# Mutational analysis of a minibinder against an Acidiphilium type VI secretion-associated protein

The starting design is a helical minibinder of 74 residues that lays its third helix against the target, a type VI secretion-associated protein of the BMA_A0400 family from Acidiphilium.

Target sequence: MARVSGFYGKIPARGDFVGAGLPRAVVDAFDGWMRASLEASRNALGDDWQACWMEAPVWRFAAPVAGVPLGGVWLPSIDRVGRAFPLVLATDAACAGSAWLDAVEEIGIAAVTADVPPDTFAARLADLPPDPCEPAYGWWSAGGPHRGPGRIAVAGLPDPAGFAAFLRDEAGETVR

Starting design: MTEEEKAAKVAELRKEAAEYFKKFRAKHKKGLEDLSDEEIAALSDEDLEMYQLVQVLHLAENFEAYRANRKVLE

Predicted complex (target, then binder):
């Protein structure tokens, strides 16, 4: 079986979902998780949600999804009319070392911000050499204005109820 | 196009978007971020194009900040 190398999500230049190269079960799991997580985080963050989404950091991950060990990146995105949905790019977890992750983040950022056609960034993704690694399952990010740098130690797709932590710091320990 | 020319073009686009957003808020009594799906679907082609530009520039600025954070931590 060929290595997994693909993407799924939305980009501003397109009215429909874009995707290629991920197994259907993976796409279905990600889609269901993200829809529930968007709803739950909107409820949790209320009026702050939109700013936290548009200013969310990129998240890197290594996690089994629908039984497939994946490594990749998650980027906040929107569709053509501004509705929130991420873009995810992923490969086999053992192939998603830091050099691959650095490169794929740039492919994803260009897809979201520079109207790179899906066939073009699919080709760029396919051309990336694997970077063999020992995956450490979890999610991590260099952070942004609302969610500082950190790690979420979940070896899978997190519970939707916990997704708000991707968008805003869990500073509840210090809140009165 | 040089990096300096790209930066100048982005700055000009941001200024254009800010002026458009100000006019939009004055005209419609709400910001672009407050529009319902139905209201967005009813935008003129010009308003929708500018709406998309504002949103994409916001994401682009965010990703620049993310890159800076990544560089510091590496």
């Amino acid at each position: 079986m060929a290595r997994v190398s693909g993407f799924y999500g939305k980009i501003p230049a397109r009215g429909d979902f874009v995707g290629a190269g991920l197994p259907r079960a993976v796409v279905d799991a990600f889609d269901g998780w993200m829809r529930a997580s968007l709803e739950a985080s909107r409820n949790a963050l209320g009026d702050d949600w939109q700013a936290c989404w548009m200013e969310a950091p990129v998240w890197r991950f290594a996690a089994p999804v629908a039984g497939v060990p994946l490594g990749g990146v998650w980027l906040p995105s929107i569709d053509r009319v501004g509705r929130a949905f991420p873009l995810v790019l992923a490969t086999d977890a053992a192939c998603a070392g830091s050099a691959w992750l650095d490169a794929v983040e740039e492919i994803g950022i260009a897809a979201v911000t520079a109207d790179v056609p899906p066939d073009t960034f699919a080709a760029r993704l396919a051309d990336l050499p694997p970077d063999p690694c020992e995956p450490a399952y979890g999610w991590w990010s260099a952070g942004g204005p609302h969610r500082g740098p950190g790690r979420i130690a979940v070896a899978g797709l997190p519970d939707p109820a916990g997704f708000a932590a991707f968008l805003r710091d869990e500073a509840g320990e210090t809140v009165r | 196009m040089t990096e300096e020319e790209k930066a100048a073009k982005v700055a000009e686009l941001r200024k254009e978007a800010a002026e458009y957003f100000k006019k939009f808020r004055a005209k419609h009594k709400k910001g672009l971020e407050d529009l319902s799906d139905e209201e967005i679907a009813a935008l003129s082609d010009e308003d929708l194009e500018m709406y998309q530009l504002v949103q994409v520039l916001h994401l682009a600025e965010n990703f620049e900040a993310y890159r800076a954070n990544r560089k510091v931590l590496e």

Binder F63 sits in a hydrophobic pocket formed by target V58, L75, P76, I109, V112 and T113. On one side, binder Q55 and L59 cover target M54 and I78. On the other, binder Y66, R67 and R70 face the target's acidic E105 and E106.

Every structure and effect reported here rests on computational prediction, not measurement. Each variant is made from and compared with the template, the best design up to that point. Mutations always refer to the binder.

## 1. N62V/F63Y/Y66D

N62 hydrogen-bonds to the backbone of target A56, F63 fills the pocket, and Y66 hydrogen-bonds to target E105. Computed binding goes down, and the template stays.

Y63 keeps the pocket contacts and bonds to the backbone of target P76, but V62 loses its hydrogen bond. D66 puts a negative charge near target E105, a likely source of repulsion.

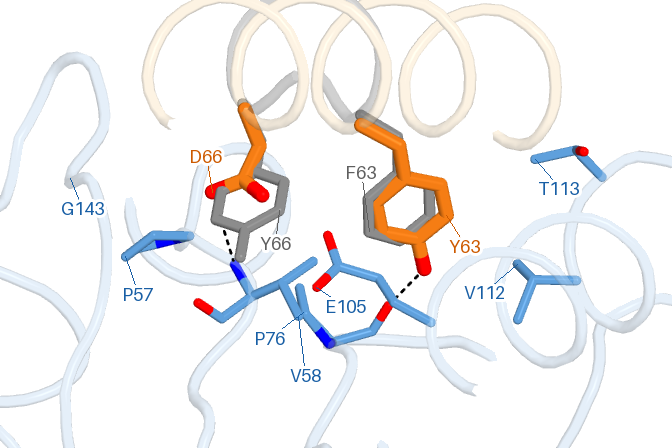
F63Y and Y66D near target V58, P76 and E105, with old side chains gray, new ones orange and target residues blue. In every panel, a dashed line is a polar contact in that particular model; only those that persist from model to model count as bonds in the text.

## 2. Q55M/L59V/L73Q

Q55 and L59 both rest on target M54 and I78, and L73 on target A142 and P149. The combination is predicted to be deleterious and is dropped.

M55 and Q73 retain their partners, whereas V59 no longer reaches target I78. Valine may be too short for this hydrophobic surface.

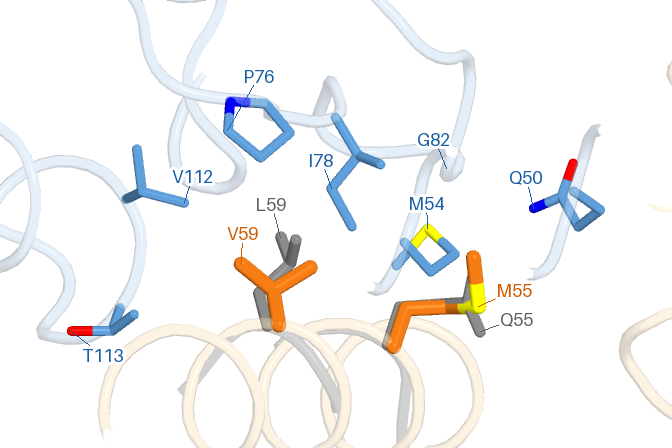
L59V and Q55M beside target M54, P76 and I78.

## 3. I40T/A60R/N62D

I40 touches target V81, A60 touches target T113, and N62 bonds to the backbone of target A56. The predicted effect is neutral, leaving the template unchanged.

Binder T40 and R60 keep the same neighbors. D62 loses the hydrogen bond but meets target M54, and binder L59 reaches target V112, so small gains and losses may cancel.

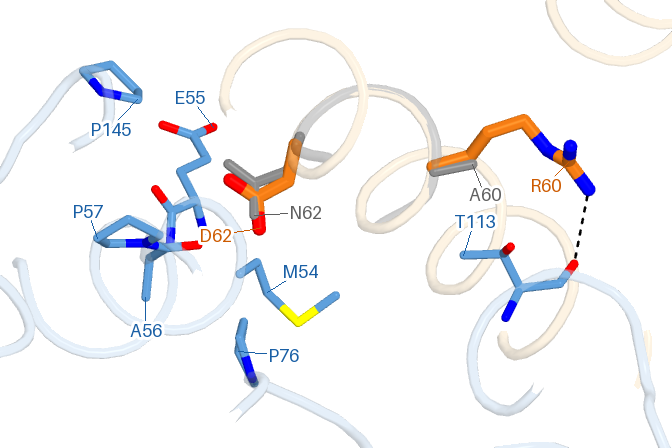
N62D and A60R with target M54, E55, A56 and T113.

## 4. Y51R/Q52K/N69Q

Y51 only grazes target V81 and G82, while Q52 and N69 bond to the target backbone at R80 and G143, respectively. The modelled interaction gets stronger, and this variant becomes the template.

R51 hydrogen-bonds to the backbone of target V81, K52 lies against target P12 and R80, and binder E49 forms a salt bridge with that arginine. Together these gains appear to outweigh the backbone bonds lost at positions 52 and 69.

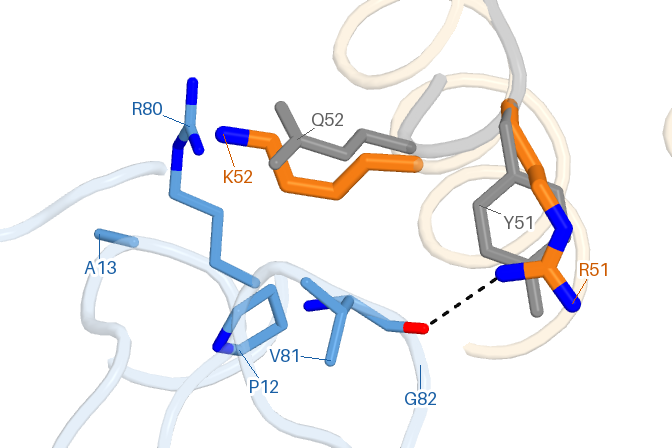
Q52K and Y51R near target P12, R80 and V81.

## 5. H58M/Y66W/Q69N

H58 and Y66 hydrogen-bond to target E55 and E105, respectively, and Q69 contacts target A142. Computed binding falls sharply, so none of the mutations is kept.

Both bonds to the glutamates disappear, and N69 hardly reaches target A142. W66 preserves the tyrosine's packing and adds target I109, which suggests that extra nonpolar contact does not make up for the lost polar pairings.

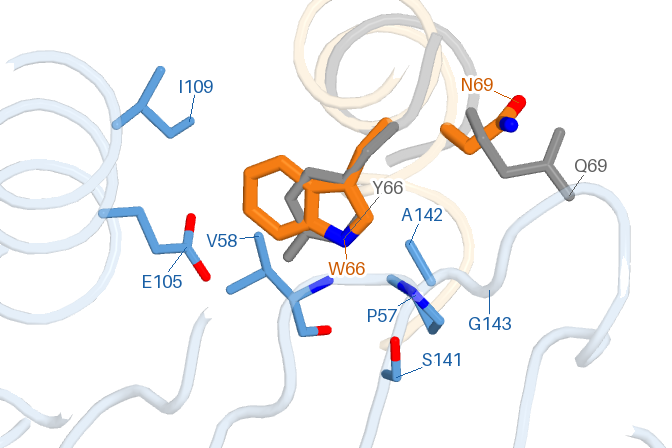
Y66W and Q69N with target E105, I109 and A142.

## 6. L48W/V56M/A60T

L48 lies on target V81, V56 spans target P12 and T113, and A60 also meets T113. This set is expected to hurt and is discarded.

W48 and T60 gain no partners, while M56 loses target T113. The larger side chains may fit less well, although position 60 accommodates arginine in variant 3.

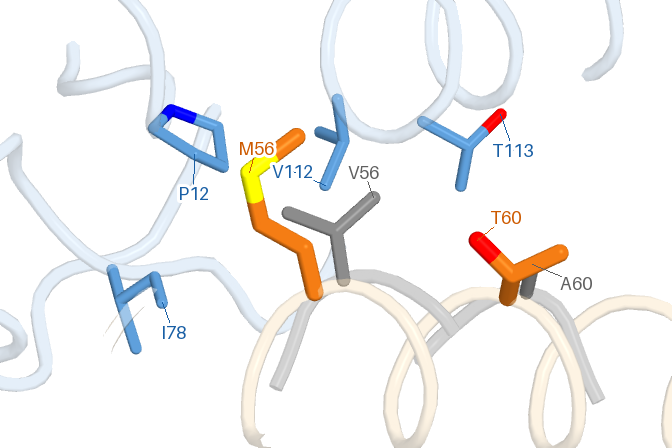
V56M and A60T near target P12 and T113.

## 7. R67Q/R70V/L73Y

R67 and R70 form salt bridges with target E106 and E105, respectively, and L73 covers target A142 and P149. The predicted effect is negative, and the template holds.

Q67 and V70 retain nonpolar contacts but neither bridge, and Y73 keeps only target P149. Losing charge complementarity probably costs more than is gained by removing a positive charge near target R60.

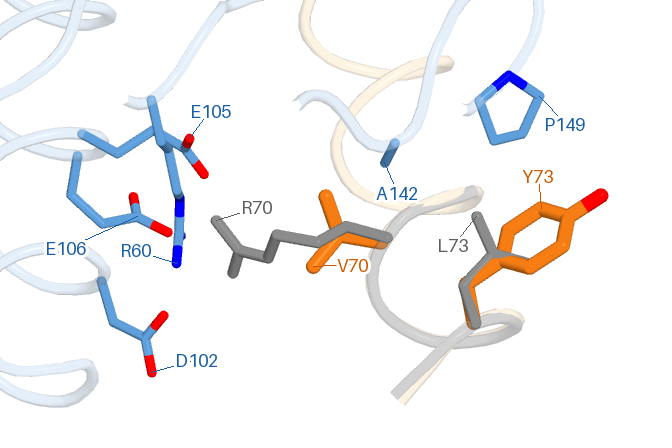
R70V and L73Y among target R60, E105, A142 and P149.

## 8. H58A/Y66L/R67H

H58, Y66 and R67 engage target E55, E105 and E106, in that order. The modelled interaction becomes much weaker, and the variant is set aside.

A58 makes no stable contact, L66 touches only target P57, and H67 offers target E106 a hydrogen bond in place of a salt bridge. Disturbing all three glutamate pairings at once plausibly explains the size of the loss.

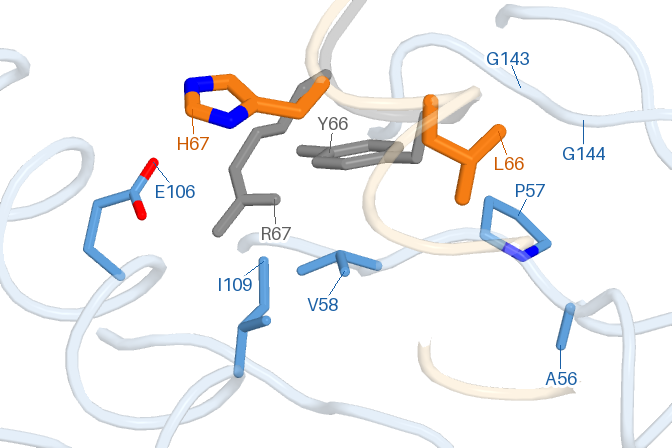
Y66L and R67H with target P57, V58, E106 and I109.

## 9. I40E/R67H/L73G

I40 brushes target V81, R67 pairs with target E106, and L73 sits on target A142 and P149. Computed binding declines, and the template is retained.

E40 and G73 have no lasting contact with the target, and H67 again trades the salt bridge for a hydrogen bond. Glycine may also loosen the end of the helix.

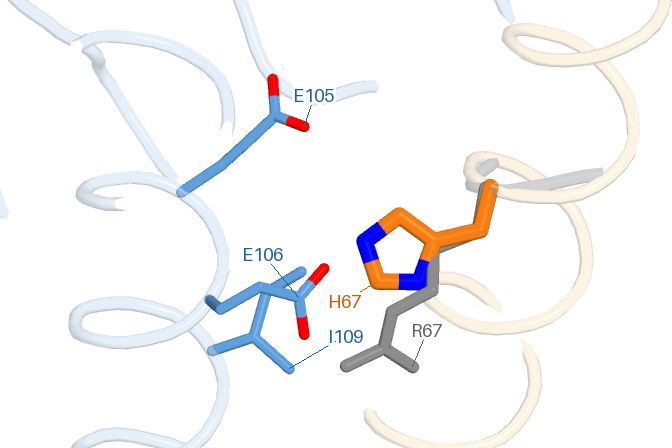
R67H beside target E105, E106 and I109.

## 10. A18L/E33L/E61A

A18 in helix 1, E33 in the following loop and E61 in helix 3 all lack stable target contacts. The mutations are predicted to be beneficial and are carried forward.

L33 nestles against target W49, Q50, W53 and M54, and its backbone bonds to Q50. L18 skims target E55, and A61 stays clear. Binder R14 and R25 gain salt bridges to target E55 and D47, respectively. The benefit probably comes from widening the interface beyond helix 3.

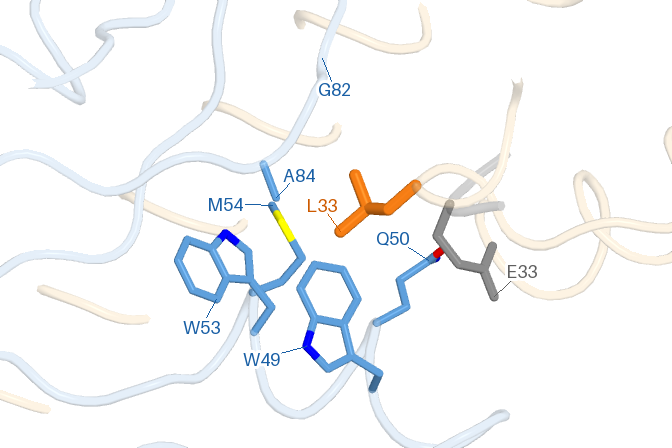
E33L near target W49, Q50, W53 and M54, with the old binder superposed on the new pose.

## 11. F21W/R25M/F63W

F21 contacts target Q50, R25 pairs with target D47, and F63 occupies the pocket. The predicted effect is strongly negative, so variant 10 remains the template.

W21 and M25 both disengage, and binder R14 loses target E55. W63 retains the pocket contacts, so the loosening of helix 1 is a likely cause, though crowding by tryptophan cannot be excluded.

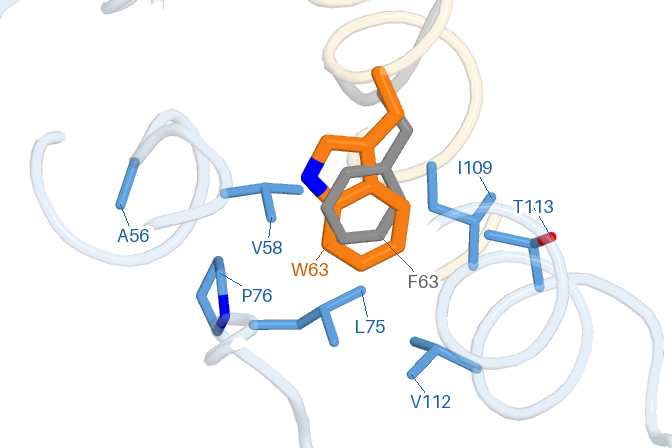
F63W among target V58, L75, P76, I109 and V112.

## 12. K52E/L59Y/F63H

K52 bonds to the backbone of target P12, L59 covers target M54, P76, S77, I78 and V112, and F63 fills the adjacent pocket. Computed binding drops steeply, and the variant is rejected.

The binder adopts a different pose: E52 is out of contact, Y59 moves to target E55, G144 and P145, and H63 leaves the pocket. More polar side chains at 59 and 63 probably anchor the helix poorly.

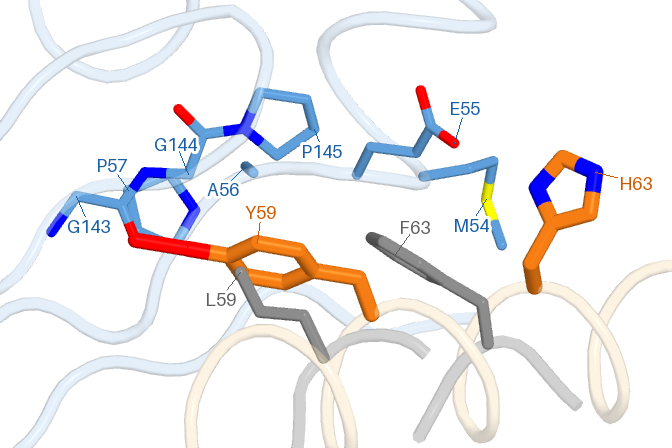
L59Y and F63H near target M54, E55, G144 and P145, with the old binder overlaid on the new pose.

## 13. K29P/G31Y/E64A

Loop residue G31 lightly touches target Q50, while nearby K29 and helix 3 residue E64 make no persistent contact. The modelled interaction gets much stronger, making this the new template.

None of the new side chains holds the target, so their contacts do not explain the gain. Binder V10 now meets target P149, and R14 bonds to the backbone of target G144 and P145, while the helix 1 salt bridges of variant 10 are lost. The altered loop, perhaps stiffened by proline, may reposition helix 1.

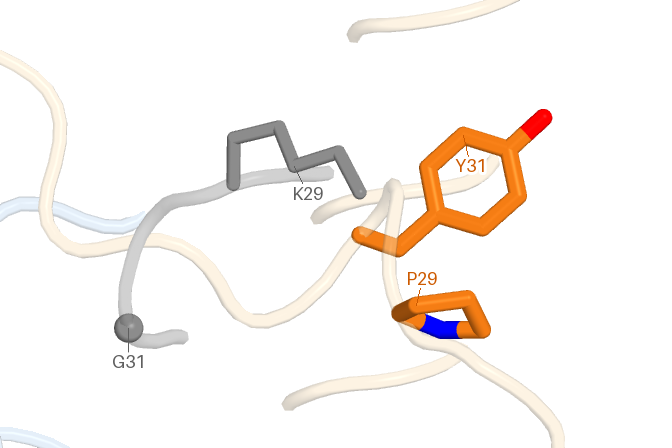
G31Y and K29P, with the old binder superposed on the new pose and no target residue near enough to draw.

## 14. F21W/L59Y/Y66E

F21 now rests on target E55 and P145, L59 covers the patch around target M54 and I78, and Y66 bonds to target E105. These changes are expected to hurt greatly and are not adopted.

W21 keeps its partners, and Y59 adds hydrogen bonds to target W53 and S77. E66 replaces the bond to target E105 with a like-charge encounter, a probable penalty shared with variant 1.

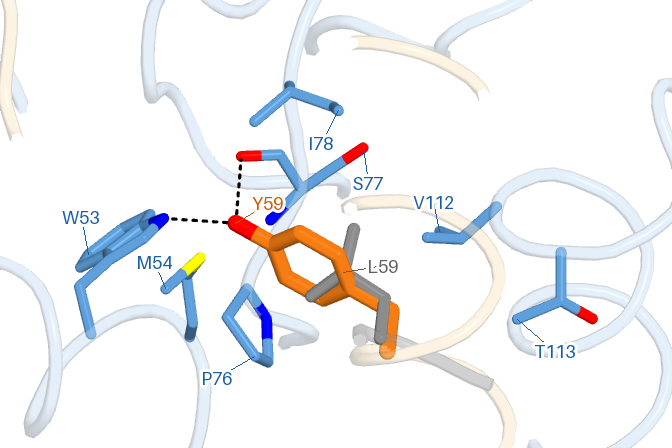
L59Y with target W53, M54, S77 and I78.

## 15. L18A/L57E/Q69I

L18 lies against target P145 and H146, L57 has no stable contact, and Q69 bonds to the backbone of target A142. Computed binding is essentially unchanged, and the template stands.

A18 retains only a faint contact, E57 remains unengaged, and I69 rests on target A142 and G144 without the bond. A new salt bridge from binder K52 to target D115 may offset these losses.

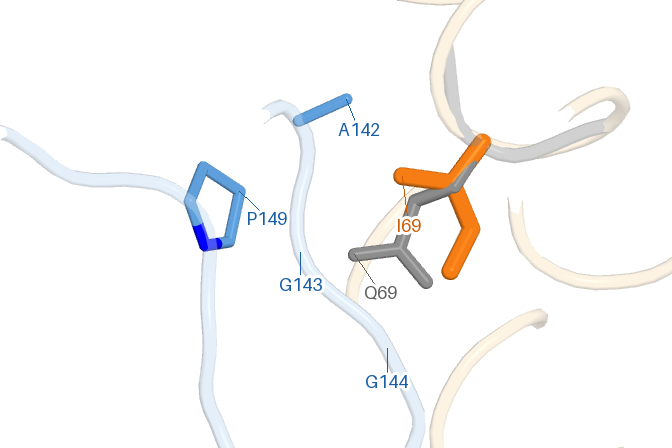
Q69I beside target A142, G143 and G144.

## Final design and target preferences

Variant 13 is the best design overall, with far stronger predicted binding than the start. It combines Y51R/Q52K/N69Q, A18L/E33L/E61A and K29P/G31Y/E64A.

Final design: MTEEEKAAKVAELRKEALEYFKKFRAKHPKYLLDLSDEEIAALSDEDLEMRKLVQVLHLAANFAAYRAQRKVLE

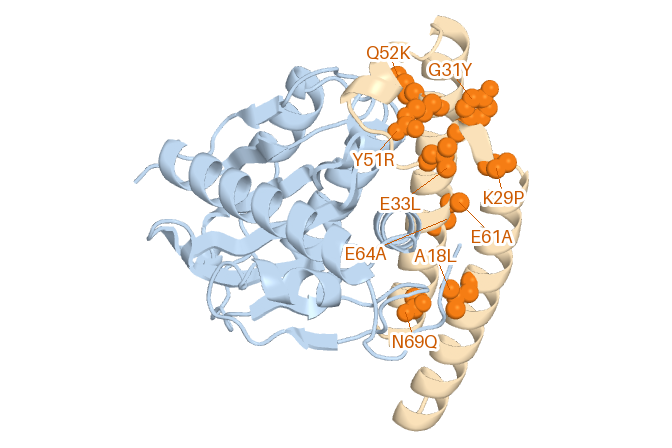
The final complex, with the target pale blue, the binder pale orange and side chains that differ from the start as orange spheres.

Because mutations come in groups, preferences at single positions are inferences. The predictions favor a hydrophobic center on helix 3, with phenylalanine at 63 in the pocket and leucine at 59 beside it, plus leucine at 73 near the helix end. Around this center they favor partners for the target's glutamates: hydrogen-bonding rings at binder H58 and Y66, and positive charges at R67 and R70.

Further predicted gains accompany long basic side chains at binder 51 and 52, and a loop carrying P29, Y31 and L33. These loop residues make no steady target contact in the final model, but may help seat binder V10, R14 and F21 along the target's G144–P149 loop. Binder positions 18, 57 and 69 appear more tolerant.

The predictions disfavor acidic residues at binder 66, removal of the side chains that pair with target E55, E105 and E106, valine or tyrosine at binder 59, and larger or more polar rings at binder 63.